Reshaping a nanobody for SdhE

The target is the bacterial FAD assembly factor SdhE: MNIVLTKNEALVLFEFLSRFNESDKKELFEDQAEEKVLWDIEALLERQLSEPFRRNYSKIIKQAREQVRDEIE

The starting binder is a nanobody, numbered sequentially along its chain: QVQLQESGGGLVQAGGSLRLSCAASGRSISSRPVGWYRQAPGKERELVATIGSRDYIDYADSVRGRFTIARDNAKNTVYLQMNSLNPEDTAVYYCNALLYDPDLGLNDNYWGQGTQVTVSS

Predicted complex (target, then binder):
Amino acid sequence: MNIVLTKNEALVLFEFLSRFNESDKKELFEDQAEEKVLWDIEALLERQLSEPFRRNYSKIIKQAREQVRDEIE
Amino acid sequence: QVQLQESGGGLVQAGGSLRLSCAASGRSISSRPVGWYRQAPGKERELVATIGSRDYIDYADSVRGRFTIARDNAKNTVYLQMNSLNPEDTAVYYCNALLYDPDLGLNDNYWGQGTQVTVSS
């Protein structure tokens, strides 16, 4: 099964998952499989994106958030 | 306060080897995206090698097969082994880690100060 994301959606999702997966949120999961899937998605996004390894990462993410969010903020 | 400190640079003859170290203090870089970059005089800083959060490794074409990136989590350090060096590898080498910045509320790149590598012919 394939899911298609825009570059900006992938960036926003990667940034969120990077922070979430580093947090101690085990109580939010009903099963470890849920946690594993989130780590697997983060890794897949990371491999497809160059921006995590580029200068101005935080600026790139802020711009991606602006393009993805609904009409106001 | 996080600091990244590169070391291991120096002068080496063509064909030689050096191993660079990027040691982190104040924060862990275990399981964090880390990259090595280099900047030759008059050129833009370029990406050389990366190791991702799940240790996926990638290299620039110009160094593939000659350079090896590795992580030592016990020492909070990432290495760049450089073999078969040539004068075109002469540059200041920088490491970079993607770490959470609490002031920004998101990740950002943290840079070291750089270490000079000079390859003589």
């Amino acid at each position: 099964m394939n899911i298609v994301l825009t570059k900006n959606e992938a960036l926003v999702l990667f940034e969120f998952l990077s922070r979430f997966n580093e947090s101690d949120k085990k109580e939010l999961f009903e099963d470890q499989a849920e946690e594993k899937v989130l780590w697997d998605i983060e890794a897949l996004l990371e491999r497809q994106l160059s921006e995590p390894f580029r200068r101005n990462y935080s600026k790139i993410i802020k711009q991606a958030r602006e393009q993805v969010r609904d009409e106001i903020e | 306060q996080v600091q990244l400190q590169e070391s291991g640079g120096g002068l080496v003859q063509a064909g030689g080897s050096l191993r660079l170290s990027c040691a982190a203090s104040g924060r862990s870089i275990s399981s964090r995206p880390v990259g090595w970059y280099r900047q030759a005089p008059g050129k833009e800083r370029e990406l050389v090698a990366t190791i991702g959060s799940r240790d996926y490794i990638d290299y620039a074409d110009s160094v593939r097969g000659r350079f090896t990136i590795a992580r030592d989590n016990a020492k909070n350090t990432v290495y760049l082994q450089m073999n078969s060096l040539n004068p075109e590898d002469t540059a200041v080498y920088y490491c970079n880690a993607l770490l959470y910045d609490p002031d920004l509320g998101l990740n950002d790149n943290y840079w070291g100060q750089g270490t000079q590598v000079t390859v003589s012919s």

Every structure here is computed, as is every judgment that a swap strengthens, weakens or preserves binding; nothing is measured.

How does N109D affect the predicted favourability of binding? It goes up. In the binder's CDR3, Asn109 only grazes the target loop around Arg55. Asp109 rests against that arginine and hydrogen bonds to the backbone of target Asn56 and Tyr57, while binder Asn96 gains a bond to the target's Phe53 backbone. A carboxylate probably suits this spot, where backbone NH groups begin a helix beside a positive charge. This design becomes the reference, the best so far and the base for further swaps.

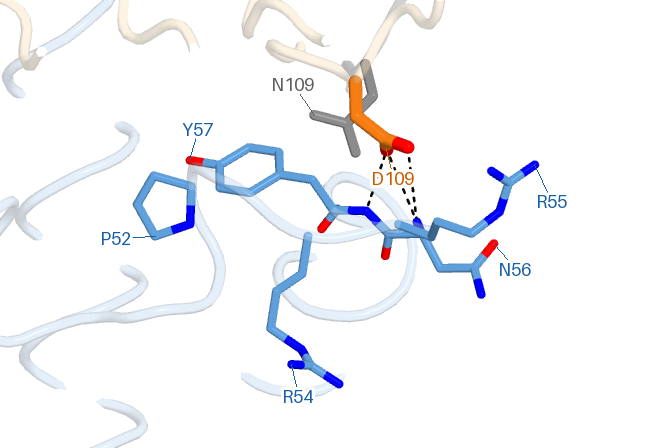
N109D beside target Arg55, Asn56 and Tyr57, with the old side chain gray, the new one orange and target residues blue. Only one of the repeated predictions is pictured each time, with dashes for its possible hydrogen bonds; the text follows the consensus of the predictions, so the two can differ.

Is it true that G35D+R54I+L98F would impair recognition? True, and severely: the prediction finds no reliable pose. In the reference, binder Gly35 skims target Phe53, Arg54 in CDR2 forms a salt bridge with target Asp40, and Leu98 in CDR3 nestles against target Phe14, Pro52 and Tyr57. Lost charge pairing or added bulk could be responsible, but the swaps cannot be separated.

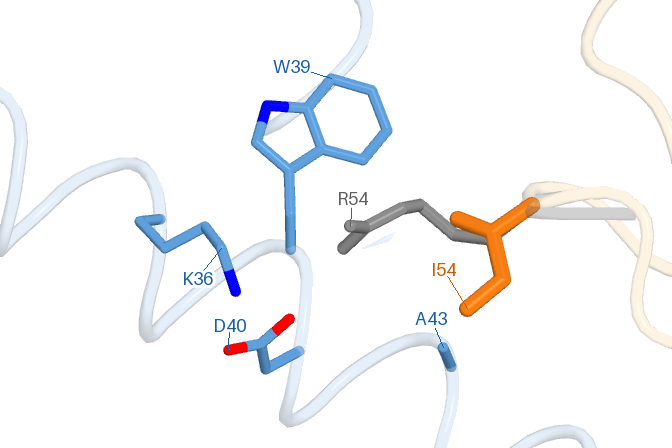
R54I overlaid on the reference pose, near target Lys36, Trp39, Asp40 and Ala43.

What affinity change is expected for S31F+R54V+L106F? A large decrease, with no dependable model of the complex. Binder Ser31, at the edge of target Glu22, and Leu106, against target Glu15, Ser58 and Lys62, both become bulky rings. Valine at 54 cannot keep the salt bridge. Hydrophobic side chains may sit poorly among these charged neighbours.

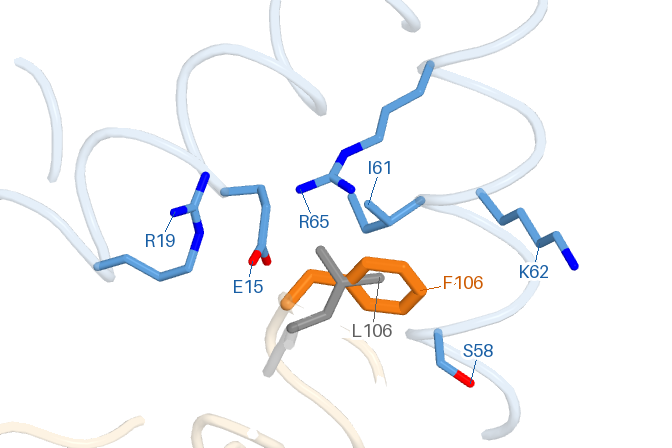
L106F among target Glu15, Ser58, Ile61 and Lys62.

Does D108Q improve complementarity with the target? No, predicted binding is about the same. Binder Asp108 hydrogen bonds to the side chain and backbone of target Ser58, whereas Gln108 merely brushes Tyr57 and Ser58. Those bonds appear dispensable, perhaps because water can replace them. The reference keeps Asp108.

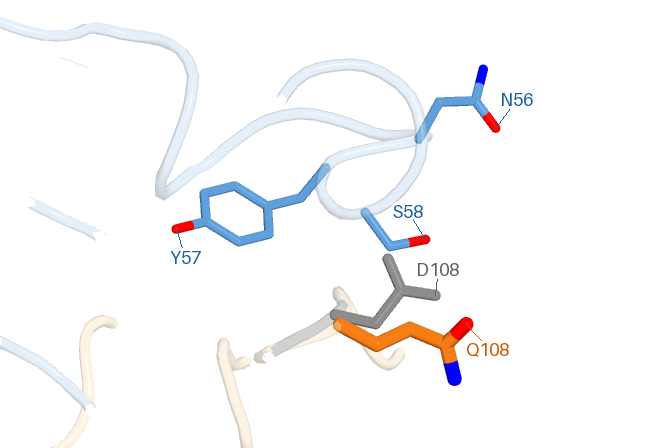
D108Q next to target Asn56, Tyr57 and Ser58.

What does R32S+R54Y+L106M do to the computed favourability of binding? It rises. Ser32 in CDR1 gives up the arginine's hydrogen bond to target Ser18 and salt bridge to Glu22. Binder Tyr54 loses the Asp40 salt bridge but escapes the like charge of target Lys36, lying against Trp39, Glu42 and Ala43 and hydrogen bonding to Glu42. Flexible Met106 trades target Glu15 for the greasier Ile61, keeping Ser58 and Lys62. Better packing plausibly outweighs the lost charges, though no single swap can claim the gain. All three enter the reference.

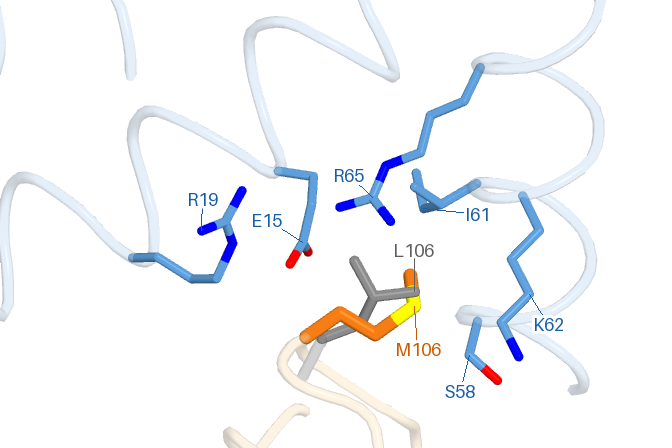
L106M alongside target Ser58, Ile61 and Lys62.

Would L98F alone impair recognition? Yes, the model predicts a large loss. Binder Phe98 still meets target Phe14 and Tyr57 but touches Arg54 instead of Pro52. Binder Pro33 and Tyr37 lose their hold on target Phe53, Ser31 loses a bond to Glu22, and new contacts elsewhere fail to compensate. The ring seems too large for the leucine's niche, unsettling its neighbours.

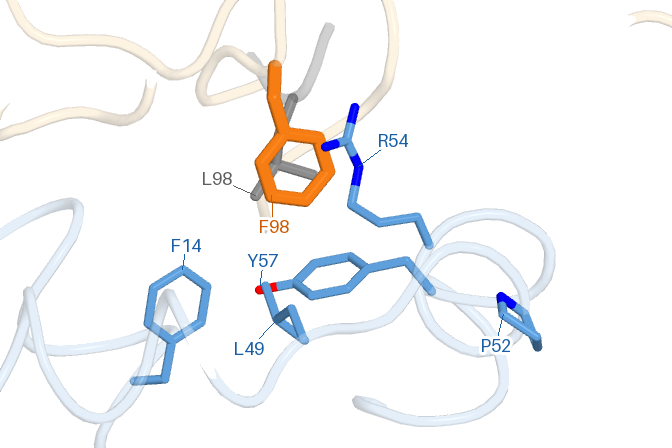
L98F amid target Phe14, Pro52, Arg54 and Tyr57.

What is the expected affinity change with P33R+G52R+G105P? A steep drop, and no trustworthy pose. Binder Pro33 leans on target Phe53, Gly52 lies near Glu46 and Phe53, and Gly105 just reaches Arg19. Arginines may crowd the space around Phe53, and proline may restrict the CDR3 backbone.

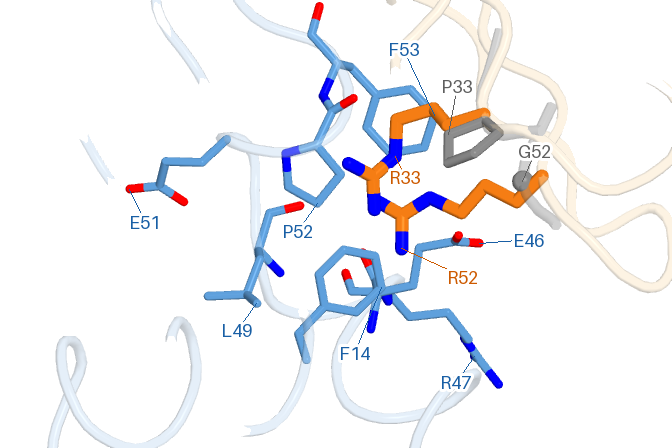
P33R and G52R overlaid on the reference pose, near target Glu46 and Phe53.

Does M106D make a better fit to the target? No, modelled binding worsens. Binder Asp106 forms salt bridges with target Arg19 and Arg65, but abandons the methionine's packing on Ser58, Ile61 and Lys62 and presses against the like-charged Glu15. The new ion pairs apparently cannot repay that cost.

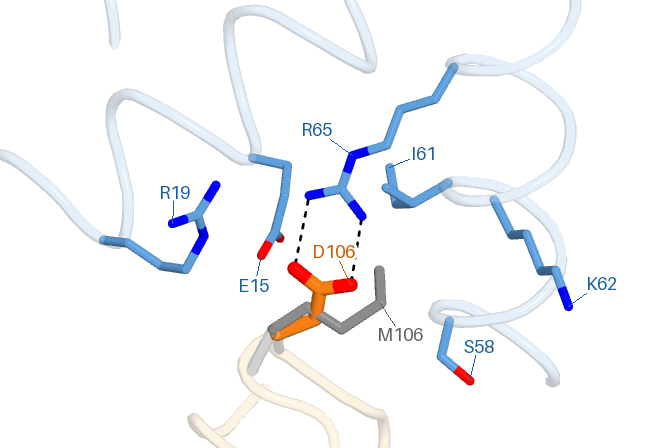
M106D near target Glu15, Arg19, Ile61 and Arg65.

How does predicted binding respond to V34Y+G52H+Y54R? It falls sharply, with no convincing placement of the binder. Binder Val34 and Gly52, both at the fringe of target Phe53, acquire rings, and the tyrosine against target Trp39 and Glu42 goes. Earlier references accommodated arginine at 54, so crowding from the rings is the likelier explanation.

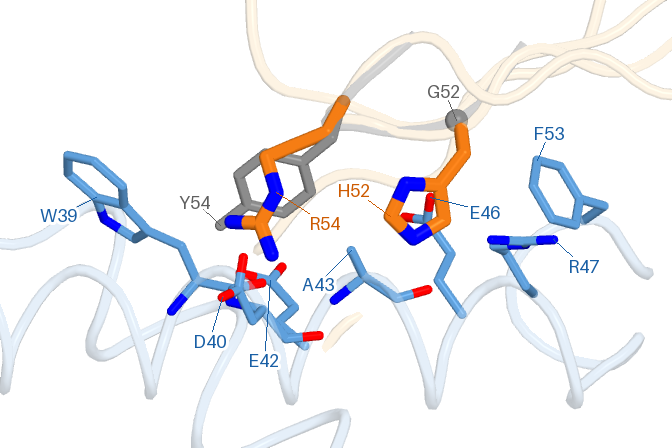
Y54R and G52H overlaid on the reference pose, near target Trp39, Glu42, Glu46 and Phe53.

Is it true that S53A+G105S+D109G would weaken recognition? True, greatly so in the prediction, which settles on no reliable pose. Alanine lacks the hydroxyl that binder Ser53 offers target Glu46, and glycine lacks the carboxylate that Asp109 offers the target's Asn56 and Tyr57 backbone. Serine at 105 also stiffens CDR3 near target Arg19. Losing the polar anchors could explain the result.

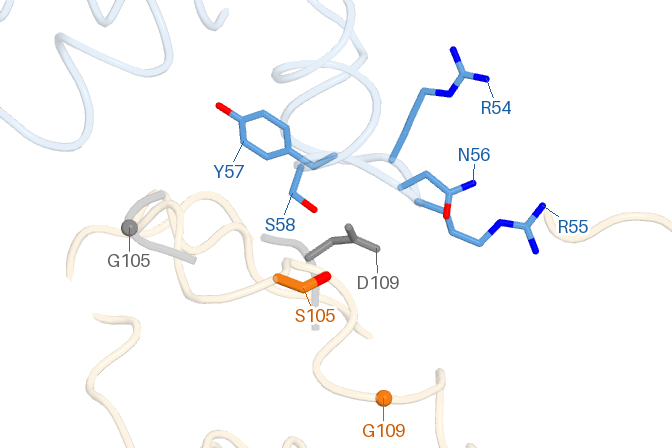
D109G and G105S overlaid on the reference pose, with target Arg54 through Ser58.

What should S32R+V34A+Y100F do to affinity? An increase is predicted. Binder Arg32 recovers its hydrogen bond to target Ser18 and salt bridge to Glu22, while Ser31 lets go of Glu22. Ala34 stays marginal to target Phe53, and Phe100 lies on target Arg19 as the tyrosine did. Binder Met106 also picks up target Glu15. The restored charge pair is an appealing explanation, but it is not tested alone. This becomes the reference.

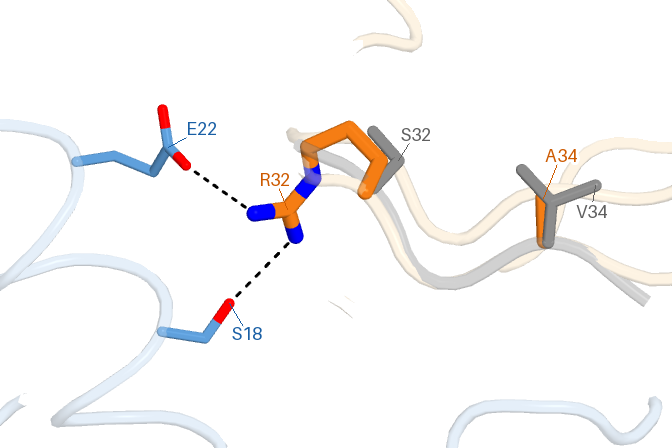
S32R and V34A, with target Ser18 and Glu22.

Does S53T improve complementarity? No, computed binding is essentially unchanged. Like serine, binder Thr53 hydrogen bonds to target Glu46 through both backbone and hydroxyl, and its extra methyl seems to add nothing. Ser53 stays.

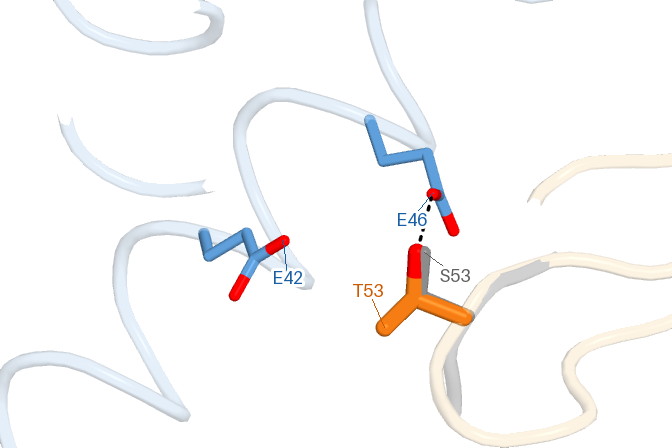
S53T beside target Glu42 and Glu46.

How is the favourability of binding affected by Y54R+L98F+L104T? It drops steeply in the model, leaving no credible pose. The binder loses its tyrosine against target Trp39 and Glu42, and Leu104, only loosely near target Ser58 and Lys62, turns polar. Having done harm alone, Phe98 is the main suspect.

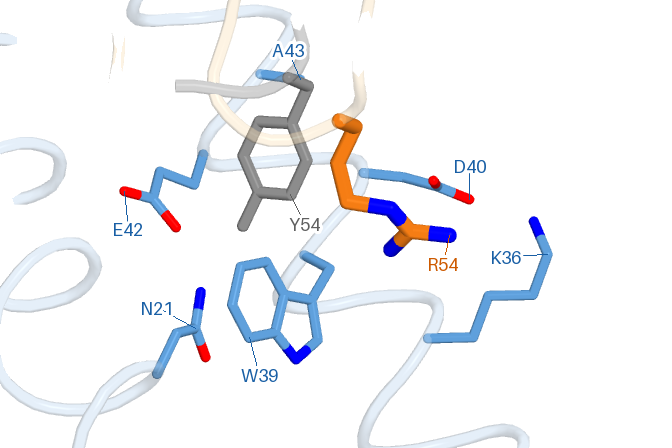
Y54R near target Lys36, Trp39, Asp40 and Glu42.

Would Y56T+D108G+D109S impair recognition? Yes, heavily, according to the prediction. Binder Thr56 still touches target Arg47, but Gly108 loses the bonds to target Ser58. Ser109 bonds to the target's Arg54 backbone instead of Asn56 and Tyr57, and Met106 slips off target Glu15. Since glutamine was tolerated at 108, losing Asp109 may matter more.

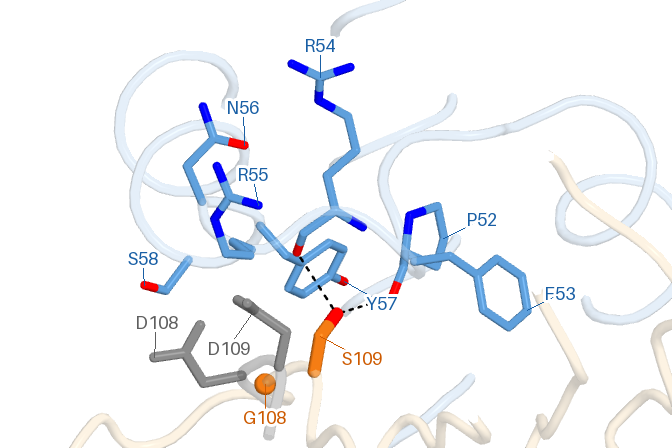
D109S and D108G along target Arg54 through Ser58.

What affinity change is expected from Y56L+L98N+N107E? A large decrease, without a well-defined complex. Binder Tyr56 loses the ring that rests on target Arg47, and polar asparagine replaces Leu98 in its hydrophobic niche. Binder Asn107, which hydrogen bonds to target Glu15 and Ser18, becomes an acid that Glu15 would probably repel. Any of these could contribute.

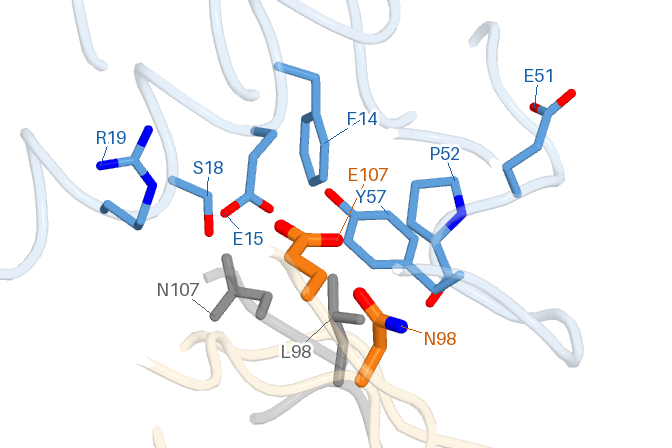
N107E and L98N overlaid on the reference pose, near target Phe14, Glu15, Ser18 and Tyr57.

Does L98F+L104G+N107S improve the fit at the interface? No, predicted binding is far worse and no pose is dependable. Binder Ser107 may be too short to span target Glu15 and Ser18, and glycine at 104 may loosen CDR3. Phe98 could account for much of the loss by itself.

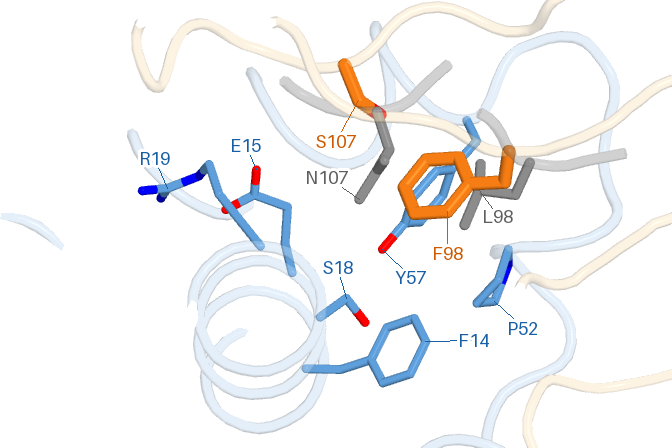
L98F and N107S near target Phe14, Glu15, Ser18 and Tyr57.

How does D109Y change the modelled favourability of binding? It goes down a long way. Binder Tyr109 lies against target Arg54 and Tyr57 but makes none of the aspartate's backbone bonds. Although Arg32 gains packing on target Glu22, binder Pro33, Tyr37 and Thr50 all release target Phe53. The bulky ring seems to lever that loop away.

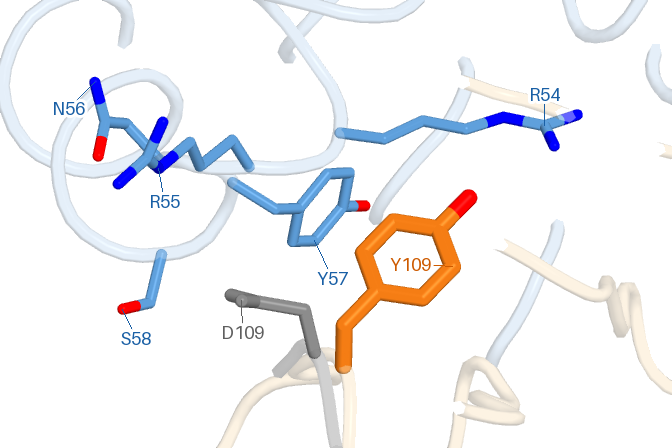
D109Y against target Arg54 through Ser58.

Is it true that R32F+Y56I+D109E would impair recognition? True, the predicted loss is large. Binder Phe32 only skims target Glu22, forfeiting the arginine's polar contacts, while Ile56 still meets target Arg47. Glu109 keeps the backbone bonds, yet binder Asn96, Leu98 and Met106 lose target Phe53, Phe14 and Glu15, respectively. The longer acid may shift CDR3, though the contacts do not single out a cause.

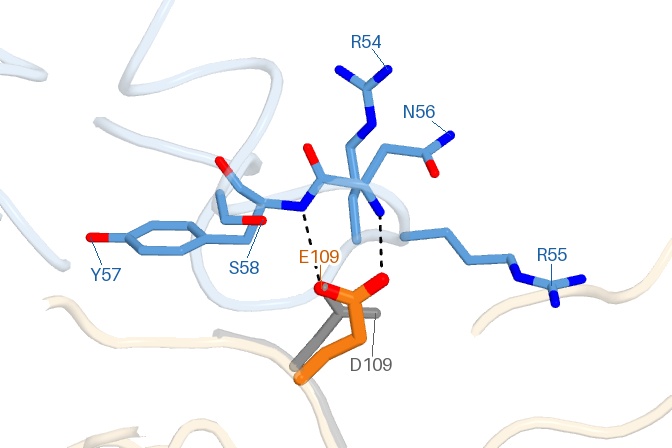
D109E against target Arg54 through Ser58.

The best design overall is the reference from the S32R+V34A+Y100F round. It carries V34A+R54Y+Y100F+L106M+N109D relative to the start and is predicted to bind far better, with a confidently modelled interface: QVQLQESGGGLVQAGGSLRLSCAASGRSISSRPAGWYRQAPGKERELVATIGSYDYIDYADSVRGRFTIARDNAKNTVYLQMNSLNPEDTAVYYCNALLFDPDLGMNDDYWGQGTQVTVSS

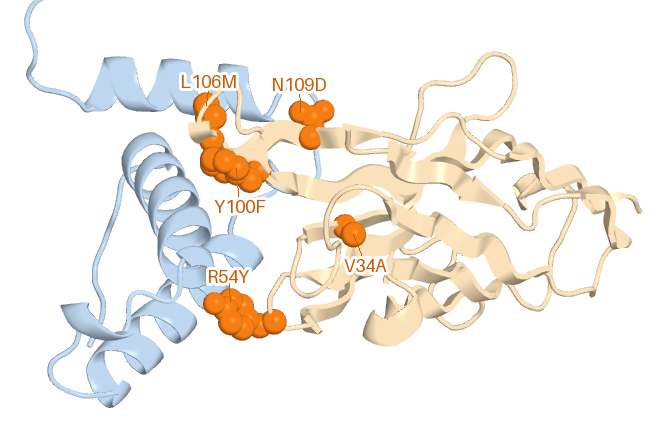
The whole final complex, with the target pale blue, the binder pale orange and side chains that differ from the start as orange spheres.

The predictions favor a binder that sits closely around the target loop from Pro52 to Asn56. That means aspartate at binder position 109 for the Asn56 and Tyr57 backbone, leucine at 98 against Phe14, Pro52 and Tyr57, and Pro33, Tyr37, Thr50 and Asn96 holding target Phe53. On the neighbouring helices, they favor a flexible hydrophobic side chain at 106 for target Ile61 and a small hydroxyl at 53 for Glu46. With support only from combined swaps, they also favor arginine at 32 for target Glu22, asparagine at 107 for Glu15 and Ser18, and rings at 54, 56 and 100 against Trp39, Arg47 and Arg19, respectively. Position 108 accepts glutamine as well as aspartate.

The clearest things to avoid, by these predictions, are an aromatic ring at 98 or 109 and an acid at 106. Enlarging the small binder residues near target Phe53 also looks risky, as does trading close packing for extra salt bridges.